# A helical minibinder against a DUF4352 domain-containing protein

The surface that this binder covered on its target, a DUF4352 domain-containing protein, had two parts: a helix rich in lysine and leucine, and a stretch of strands and loops where hydrophobic patches lay among charged side chains. All the structures and outcomes that follow were computed with a structural model, so they are plausible predictions that no experiment has checked.

The target sequence was: MKNKILKEKLKMKLKILLSSVLATSIIISGCSTKTENTTTQSVATPQTSNNDKQSTIINEGGLHSEEKFKKETSVSKENNAFKVTITGIKLSTLSFDNTFNAQRLQSAKLEANTEYTSVLLRISIENKLTKNADINPNTSHLLIKDTKEQVEQNQYIAGWKETTYLPGAEKEMTILFIAKKSKVNDIKNISLNIDSPYTQGDYTRYESLTVDLNNIQ

The 93-residue starting binder was: SKLDAEKYKKIKKEDIEDIIEITEENIEEAESSLQEQPFKALLDTLEEIEENIEKMTNKDIVDDLLLMALSVLNFEYLKGFIDFLEEFLEAIN

In silico complex, binder last:
């Protein structure tokens, strides 16, 4: 009835919202040459024309953020078991005012009224083996080479990411790092490190993977 | 602004269970890992909220969901997620 209709409305809204995650945003900026059905609005307008200031600024619920930079990339590193590719990066300012839950900020080791830089990476991970193997993006860290800042993934903010890959499986995901020292304009050369993967069953370990992304801006 | 969560009726366990069900349906229907990841992150957060609901205010719940969304969404979709939270709060009034 009304509750059921409302649930279906919320389900559909959530589906549309979350199914258009980071990749769609990057792909849209690259799709200007597609002449599909959307060509009715074709174009033209330079989809990147304005970085869309209003769509890139958030001031809600005590959360304050502005997108400053984004870039599609294709930089890979592999060992004998896995291939990791950085397919995109987005840099944003991030702060929380004093209306945000102070205890949650403290648990995440963040301070109110302090500006941070968020580094959002889109990555792809492929298991090259013919057996199940594990690789753990949840314990990854980022080195901002320009400032020598090492940023650990924040376990109180970062979403959980699957670690087990079937033979030949490839998965895309996003990984968020919150830099406390580096500013957007400082960030030109980074390294993503992902811990040593291993095979299920025999626990054979492979080298950790470090993916360097340089000359970002 | 939109997310003055304390103006709304207290979020109940069954309200969270409704969003859990919606989220699980979207996980089942997901066509890629990139689409699936944010729903799984949302589900994990909702399950933690459900377990602790009796000790949480509406503001606690909203802030946890905003932190989860920050980790898995780009800003175009984070703004839309904020709109979704407002609609959810309106719906339980």
């Amino acid at each position: 009835m009304k509750n059921k209709i409302l649930k279906e409305k919320l389900k559909m809204k959530l589906k549309i919202l979350l199914s258009s995650v980071l990749a769609t945003s990057i792909i849209i900026s690259g799709c200007s040459t597609k002449t599909e059905n959307t060509t009715t609005q074709s174009v033209a307008t330079p989809q990147t024309s304005n970085n869309d200031k209003q769509s890139t600024i958030i001031n809600e619920g005590g959360l304050h953020s502005e997108e400053k930079f984004k870039k599609e990339t294709s930089v890979s590193k592999e060992n004998n078991a896995f291939k990791v590719t950085i397919t995109g990066i987005k840099l944003s300012t991030l702060s929380f005012d004093n209306t945000f839950n102070a205890q949650r900020l403290q648990s995440a080791k963040l301070e109110a009224n302090t500006e941070y830089t968020s580094v959002l990476l889109r990555i792809s991970i492929e298991n090259k083996l013919t057996k199940n193997a594990d690789i753990n993006p949840n314990t990854s860290h980022l080195l901002i080479k320009d400032t020598k800042e090492q940023v650990e993934q924040n376990q109180y903010i970062a979403g959980w990411k699957e670690t087990t890959y079937l033979p030949g499986a490839e998965k895309e995901m996003t990984i968020l790092f919150i830099a406390k020292k580096s500013k957007v304009n400082d960030i030109k050369n980074i390294s993503l490190n992902i811990d040593s993967p291993y095979t299920q069953g025999d626990y054979t370990r492979y080298e950790s993977l470090t993916v360097d992304l340089n000359n970002i801006q | 602004s939109k997310l003055d969560a304390e103006k709304y009726k207290k979020i109940k366990k069954e309200d969270i269970e409704d969003i859990i069900e919606i989220t699980e349906e979207n996980i089942e229907e997901a066509e890629s890992s990139l689409q699936e990841q944010p729903f799984k992150a949302l589900l994990d957060t909702l399950e933690e909220i459900e377990e602790n609901i009796e000790k949480m205010t509406n503001k606690d719940i909203v802030d946890d969901l905003l932190l989860m969304a920050l980790s898995v969404l780009n800003f175009e979709y984070l703004k839309g997620f904020i709109d979704f939270l407002e609609e959810f709060l309106e719906a339980i009034n």

Each trial made one or more swaps in the template, meaning the best design so far. Throughout, binder residues go by their position, and a letter joined to a number, such as L14, always denotes a target residue.

## Contacts along the binder's helices

Trial 1 swapped K to G at position 40 and D to N at position 64, and the calculation strongly disfavored the pair. In helix 2, the lysine had formed a salt bridge with E162, which glycine could not replace. In helix 3, the aspartate's salt bridge with R104 became a hydrogen bond from neutral asparagine. The pose also shifted. Lost charge pairing may have mattered, as may glycine's tendency to loosen a helix.

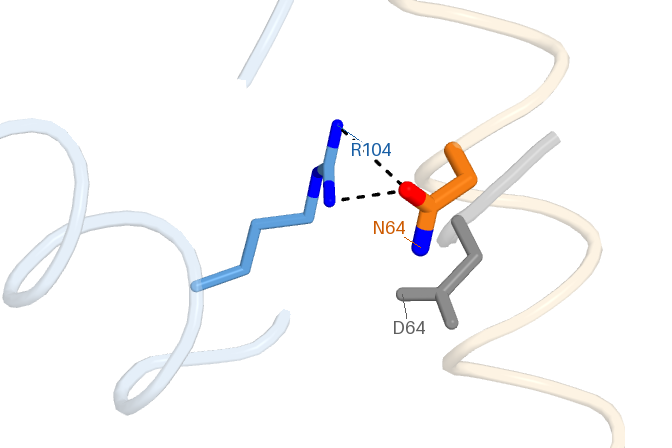
D to N at position 64 is shown beside R104, with the old side chain gray, the new one orange and the target residue blue. Each close-up shows one of several predicted models, with close polar atoms joined by dashes; the discussion ignores those that don't recur across predictions.

Trial 2 combined D to H at position 63, L to E at position 70 and E to D at position 76. It was heavily disfavored, and the binder could not be placed reliably. In the template, position 63 had hydrogen-bonded to the backbone of N101, position 76 to S25, and position 70 had rested against L94 and L176. A charge in that leucine patch was a plausible cost, though it was not tested alone.

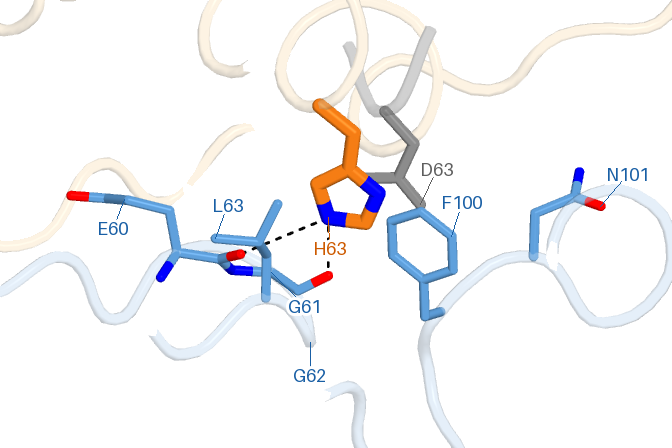
D to H at position 63 is shown with the target's G62, F100 and N101.

Trial 3 made L to P at position 3, Q to N at position 37 and F to L at position 81. The calculation disfavored this by a wide margin and found no dependable pose. The glutamine had reached the backbone of T174, and the phenylalanine had leaned on L14. Their smaller replacements may have fallen short of those partners.

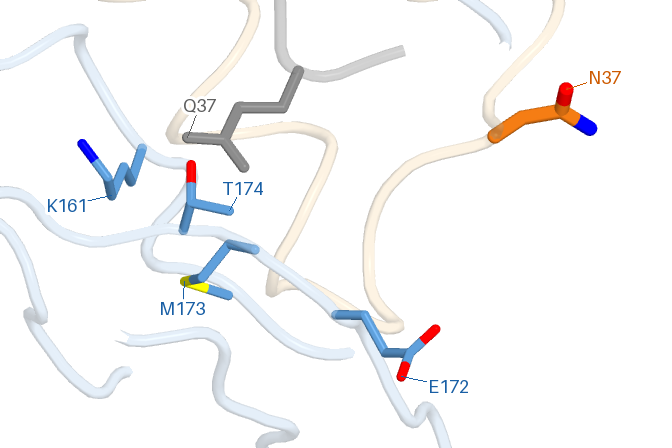
Q to N at position 37 is overlaid on the template's pose, near M173 and T174.

In trial 4, L to E at position 3, I to L at position 22 and F to P at position 39 were strongly disfavored, leaving the binder's placement uncertain. Positions 22 and 39 had both lain along the target helix, the latter against L14, K15 and L18. Proline lacks the backbone hydrogen that a helix relies on, so it may have distorted helix 2 as well as removing the ring.

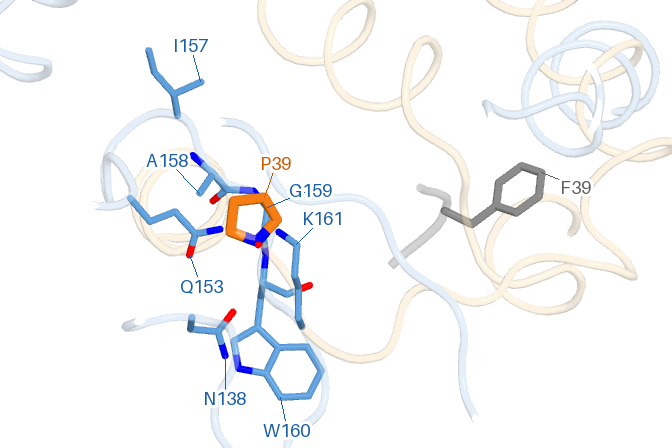
F to P at position 39 is overlaid on the template's pose, with I157, W160 and K161 drawn.

## The N terminus and the face toward the target helix

Trial 5, K to N at position 2, left the calculation indifferent. Lysine had only grazed E60, and asparagine only grazed N59 and E60. Position 1 lost its hydrogen bond to E60 at no apparent cost.

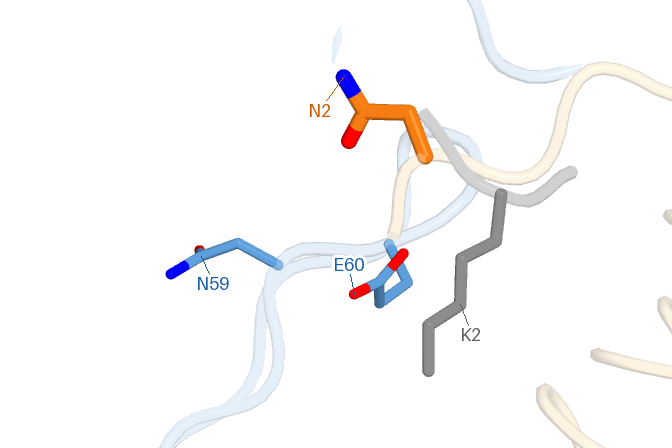
K to N at position 2 is shown beside N59 and E60.

Trial 6 brought D to W at position 44, Y to L at position 77 and F to M at position 81, and was neither favored nor disfavored. Tryptophan gained contact with K161. In helix 4, leucine kept the tyrosine's contacts with L17 and V21, while methionine gave up the phenylalanine's hold on L14. Gains and losses may have cancelled.

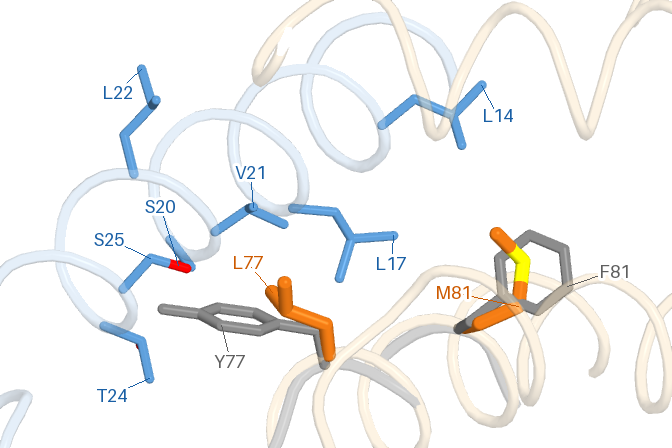
Y to L at position 77 and F to M at position 81 are shown with L14, L17 and V21.

Trial 7 swapped P to F at position 38 and N to D at position 74. Strongly favored by the calculation, it became the template. Proline had touched L18 and V21, whereas phenylalanine spread across L14, L17 and L18, a natural seat for an aromatic ring. In the loop before helix 4, asparagine had hardly met the target, but aspartate formed salt bridges with K70 and R122. Better packing, a steadier helix 2 and charge pairing could each have contributed.

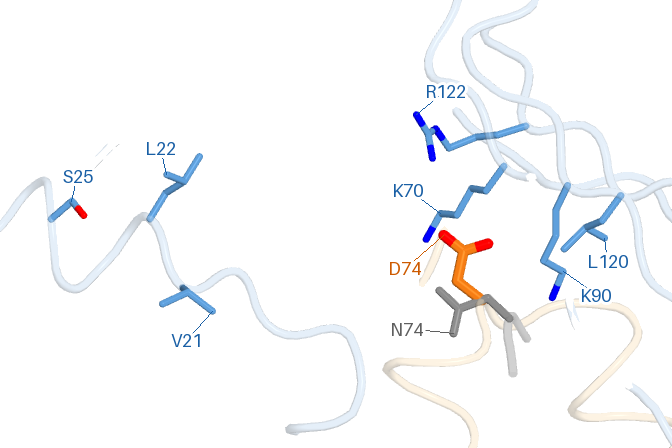
N to D at position 74 is shown among K70, K90 and R122.

## The rim and the third helix

Trial 8, M to A at position 56, made no real difference to the calculation and was not kept. This loop methionine had merely brushed N101, so alanine presumably had little to lose.

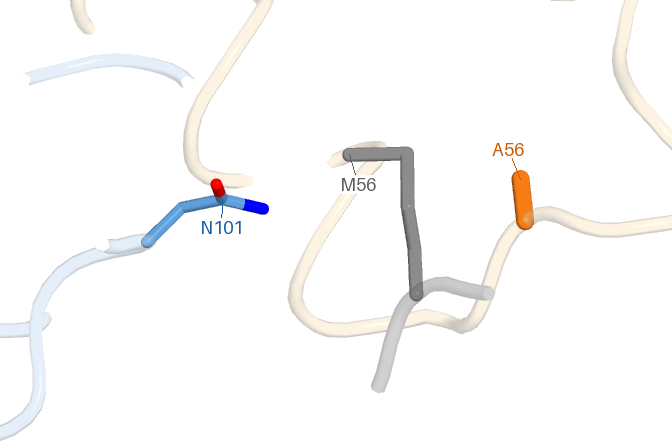
M to A at position 56 is shown beside N101.

Trial 9 tried I to L at position 19 and came out level with the template, which stayed. The helix 1 isoleucine had only skimmed M1 and L10, and leucine made no lasting contact.

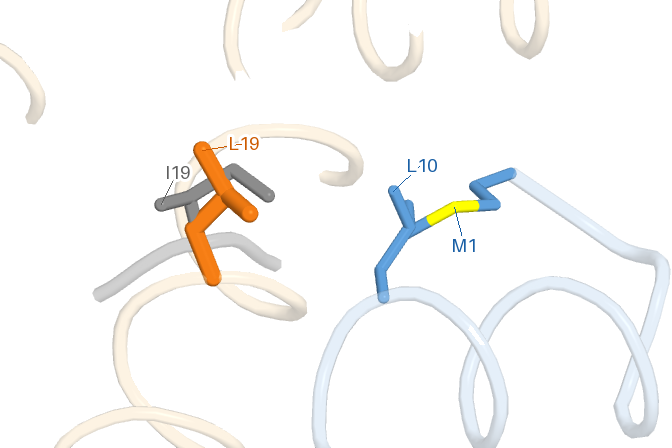
I to L at position 19 is shown with M1 and L10.

Trial 10 joined L to W at position 3, S to N at position 33 and D to I at position 63, and the calculation sharply disfavored it. All three new side chains lay against the target. However, position 3 lost a hydrogen bond to E60, position 33 one to the backbone of E172, and position 63 those to the backbone of G62 and N101. Packing apparently did not make up for these polar links.

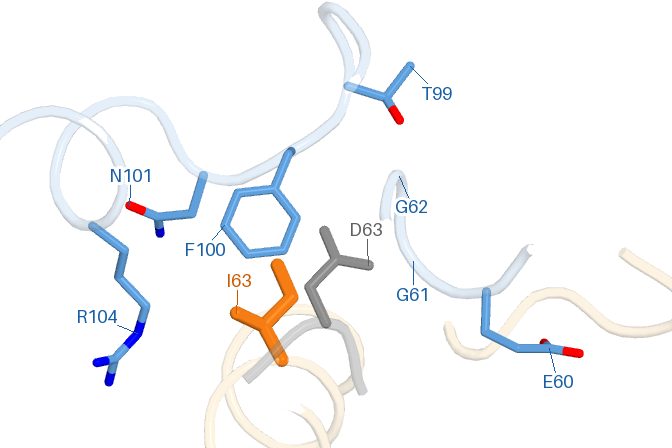
D to I at position 63 is shown with G62, F100 and N101.

## Against the target's strands

In trial 11, Q to V at position 37, F to K at position 75 and E to F at position 76 were heavily disfavored. Valine could not make the glutamine's hydrogen bonds to T174. Lysine bonded to S65 but covered less of the strands than the ring had, and the new phenylalanine found I26. The losses at 37 and 75 seemed the likelier causes.

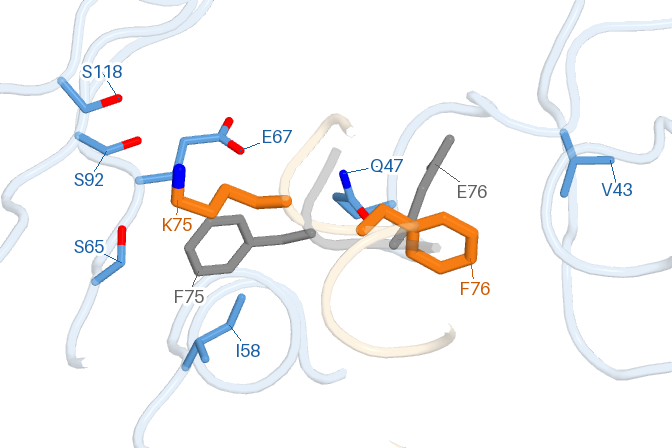
F to K at position 75 and E to F at position 76 are shown with I58, S65 and E67.

Trial 12 made a single swap, L to E at position 34, which the calculation disfavored. Leucine had nestled against E172 and M173. Glutamate gave up that packing and set its negative charge near that of E172, so repulsion probably added to the loss.

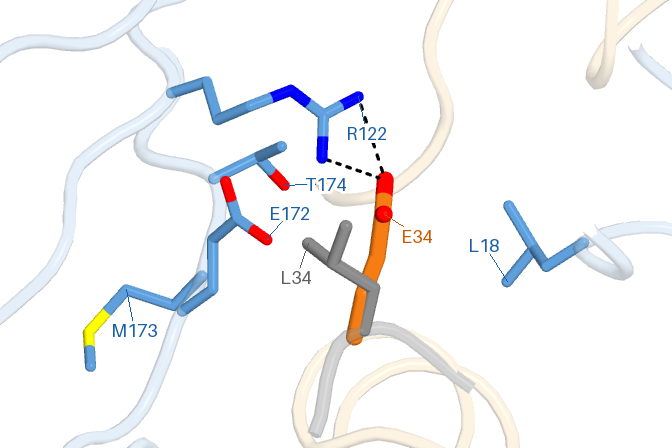
L to E at position 34 is shown beside E172 and M173.

Trial 13, D to E at position 74, was favored and gave the next template. Aspartate had paired with K70 and R122. Glutamate paired with K90 and R122 and also lay against L120. Since the charge was unchanged, the extra reach was the likely benefit.

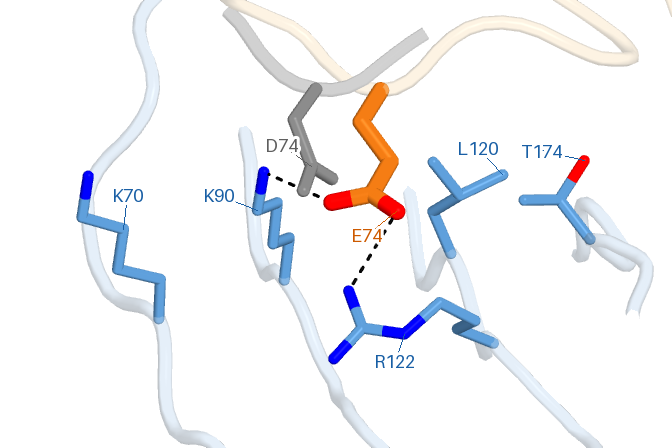
D to E at position 74 is shown among K70, K90, L120 and R122.

Trial 14 introduced E to H at position 29, Q to K at position 37 and I to R at position 82, and was strongly disfavored. Histidine dropped the salt bridges with K11 and K15, and lysine lost the hydrogen bonds to T174. Arginine gained a salt bridge with E60, evidently too little to compensate.

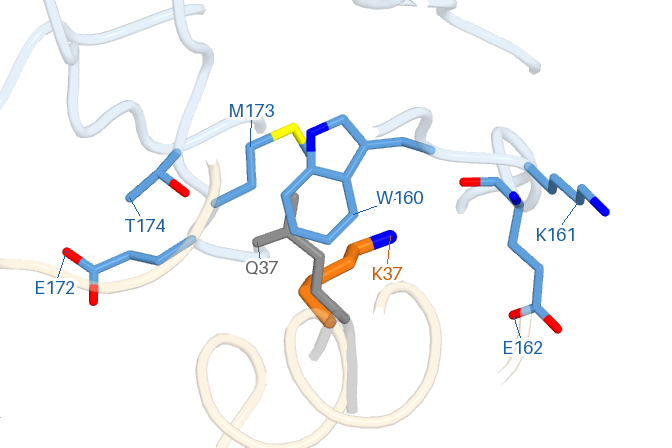
Q to K at position 37 is shown with W160, M173 and T174.

Trial 15 combined I to L at position 19, F to E at position 75 and Y to G at position 77. The calculation favored it, and all three swaps entered the template. Glutamate kept much of the ring's packing and, despite nearby E67, added hydrogen bonds to S65 and S92 and a salt bridge with K90. Glycine surrendered the tyrosine's packing against L17 and L18. With the swap at 19 neutral in trial 9, the new polar contacts offered a plausible explanation, although 75 and 77 were never separated.

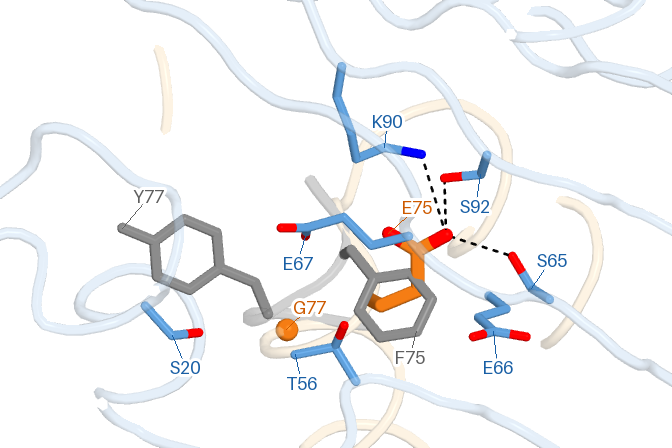
F to E at position 75 and Y to G at position 77 are shown with S20, S65, K90 and S92.

## Around the target's L14 and F100

Trial 16 made L to N at position 42, D to P at position 63 and L to M at position 66. It was greatly disfavored, with no trustworthy pose. Position 42 had rested on L14, a poor partner for polar asparagine. Proline may also have bent helix 3 where the aspartate had held the backbone of N101.

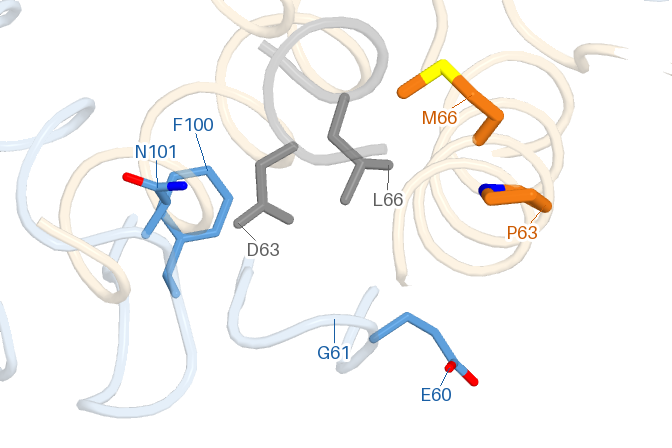
D to P at position 63 and L to M at position 66 are overlaid on the template's pose, near F100 and N101.

In trial 17, F to L at position 39, D to I at position 83 and F to D at position 84 were disfavored by the calculation. Both rings had pressed on L14. Afterwards, position 39 only brushed L18, while 83 and 84 met L17 instead. Uncovering L14 probably cost more than those contacts returned.

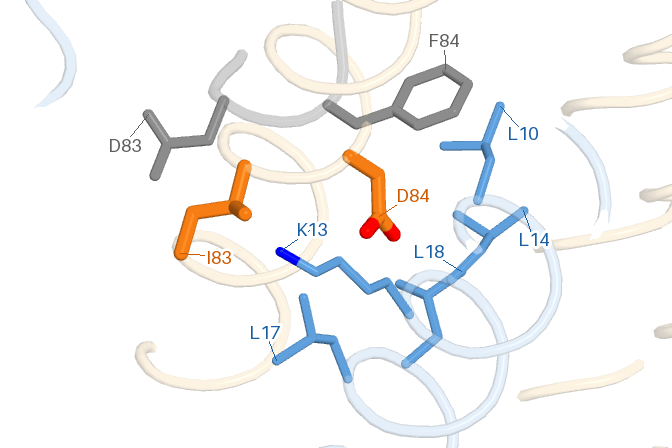
D to I at position 83 and F to D at position 84 are shown with L10, L14 and L17.

## The interface as a whole

The best design came from trial 15, and the calculation strongly favored it over the start. It carried L at position 19, F at 38, E at 74 and 75, and G at 77.

Its sequence was: SKLDAEKYKKIKKEDIEDLIEITEENIEEAESSLQEQFFKALLDTLEEIEENIEKMTNKDIVDDLLLMALSVLEEEGLKGFIDFLEEFLEAIN

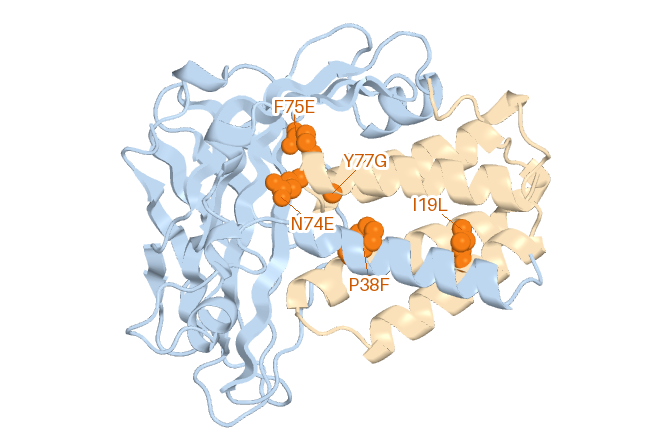
The final complex is shown with the target pale blue, the binder pale orange and the side chains that differ from the start as orange spheres.

So what did this target want? Along its helix, the predictions favored large hydrophobic side chains around L14, with F at positions 38, 39 and 84 and L at 42, while acids such as E at 29 met the lysines. Against the strands, they favored a hydrophobic residue at 34, Q at 37 to hydrogen-bond with T174, and glutamates at 74 and 75 near K70 and K90. In helix 3, the favored designs kept D at 63 and 64, facing N101 and R104, and L at 70.

Of these preferences, only those at 34 and 74 rested on single swaps; the others were inferred from combinations. With that caution, the predictions argued against an acid beside E172, polar side chains on the leucine patches, proline at contact positions within helices, and giving up hydrogen bonds to the target's backbone.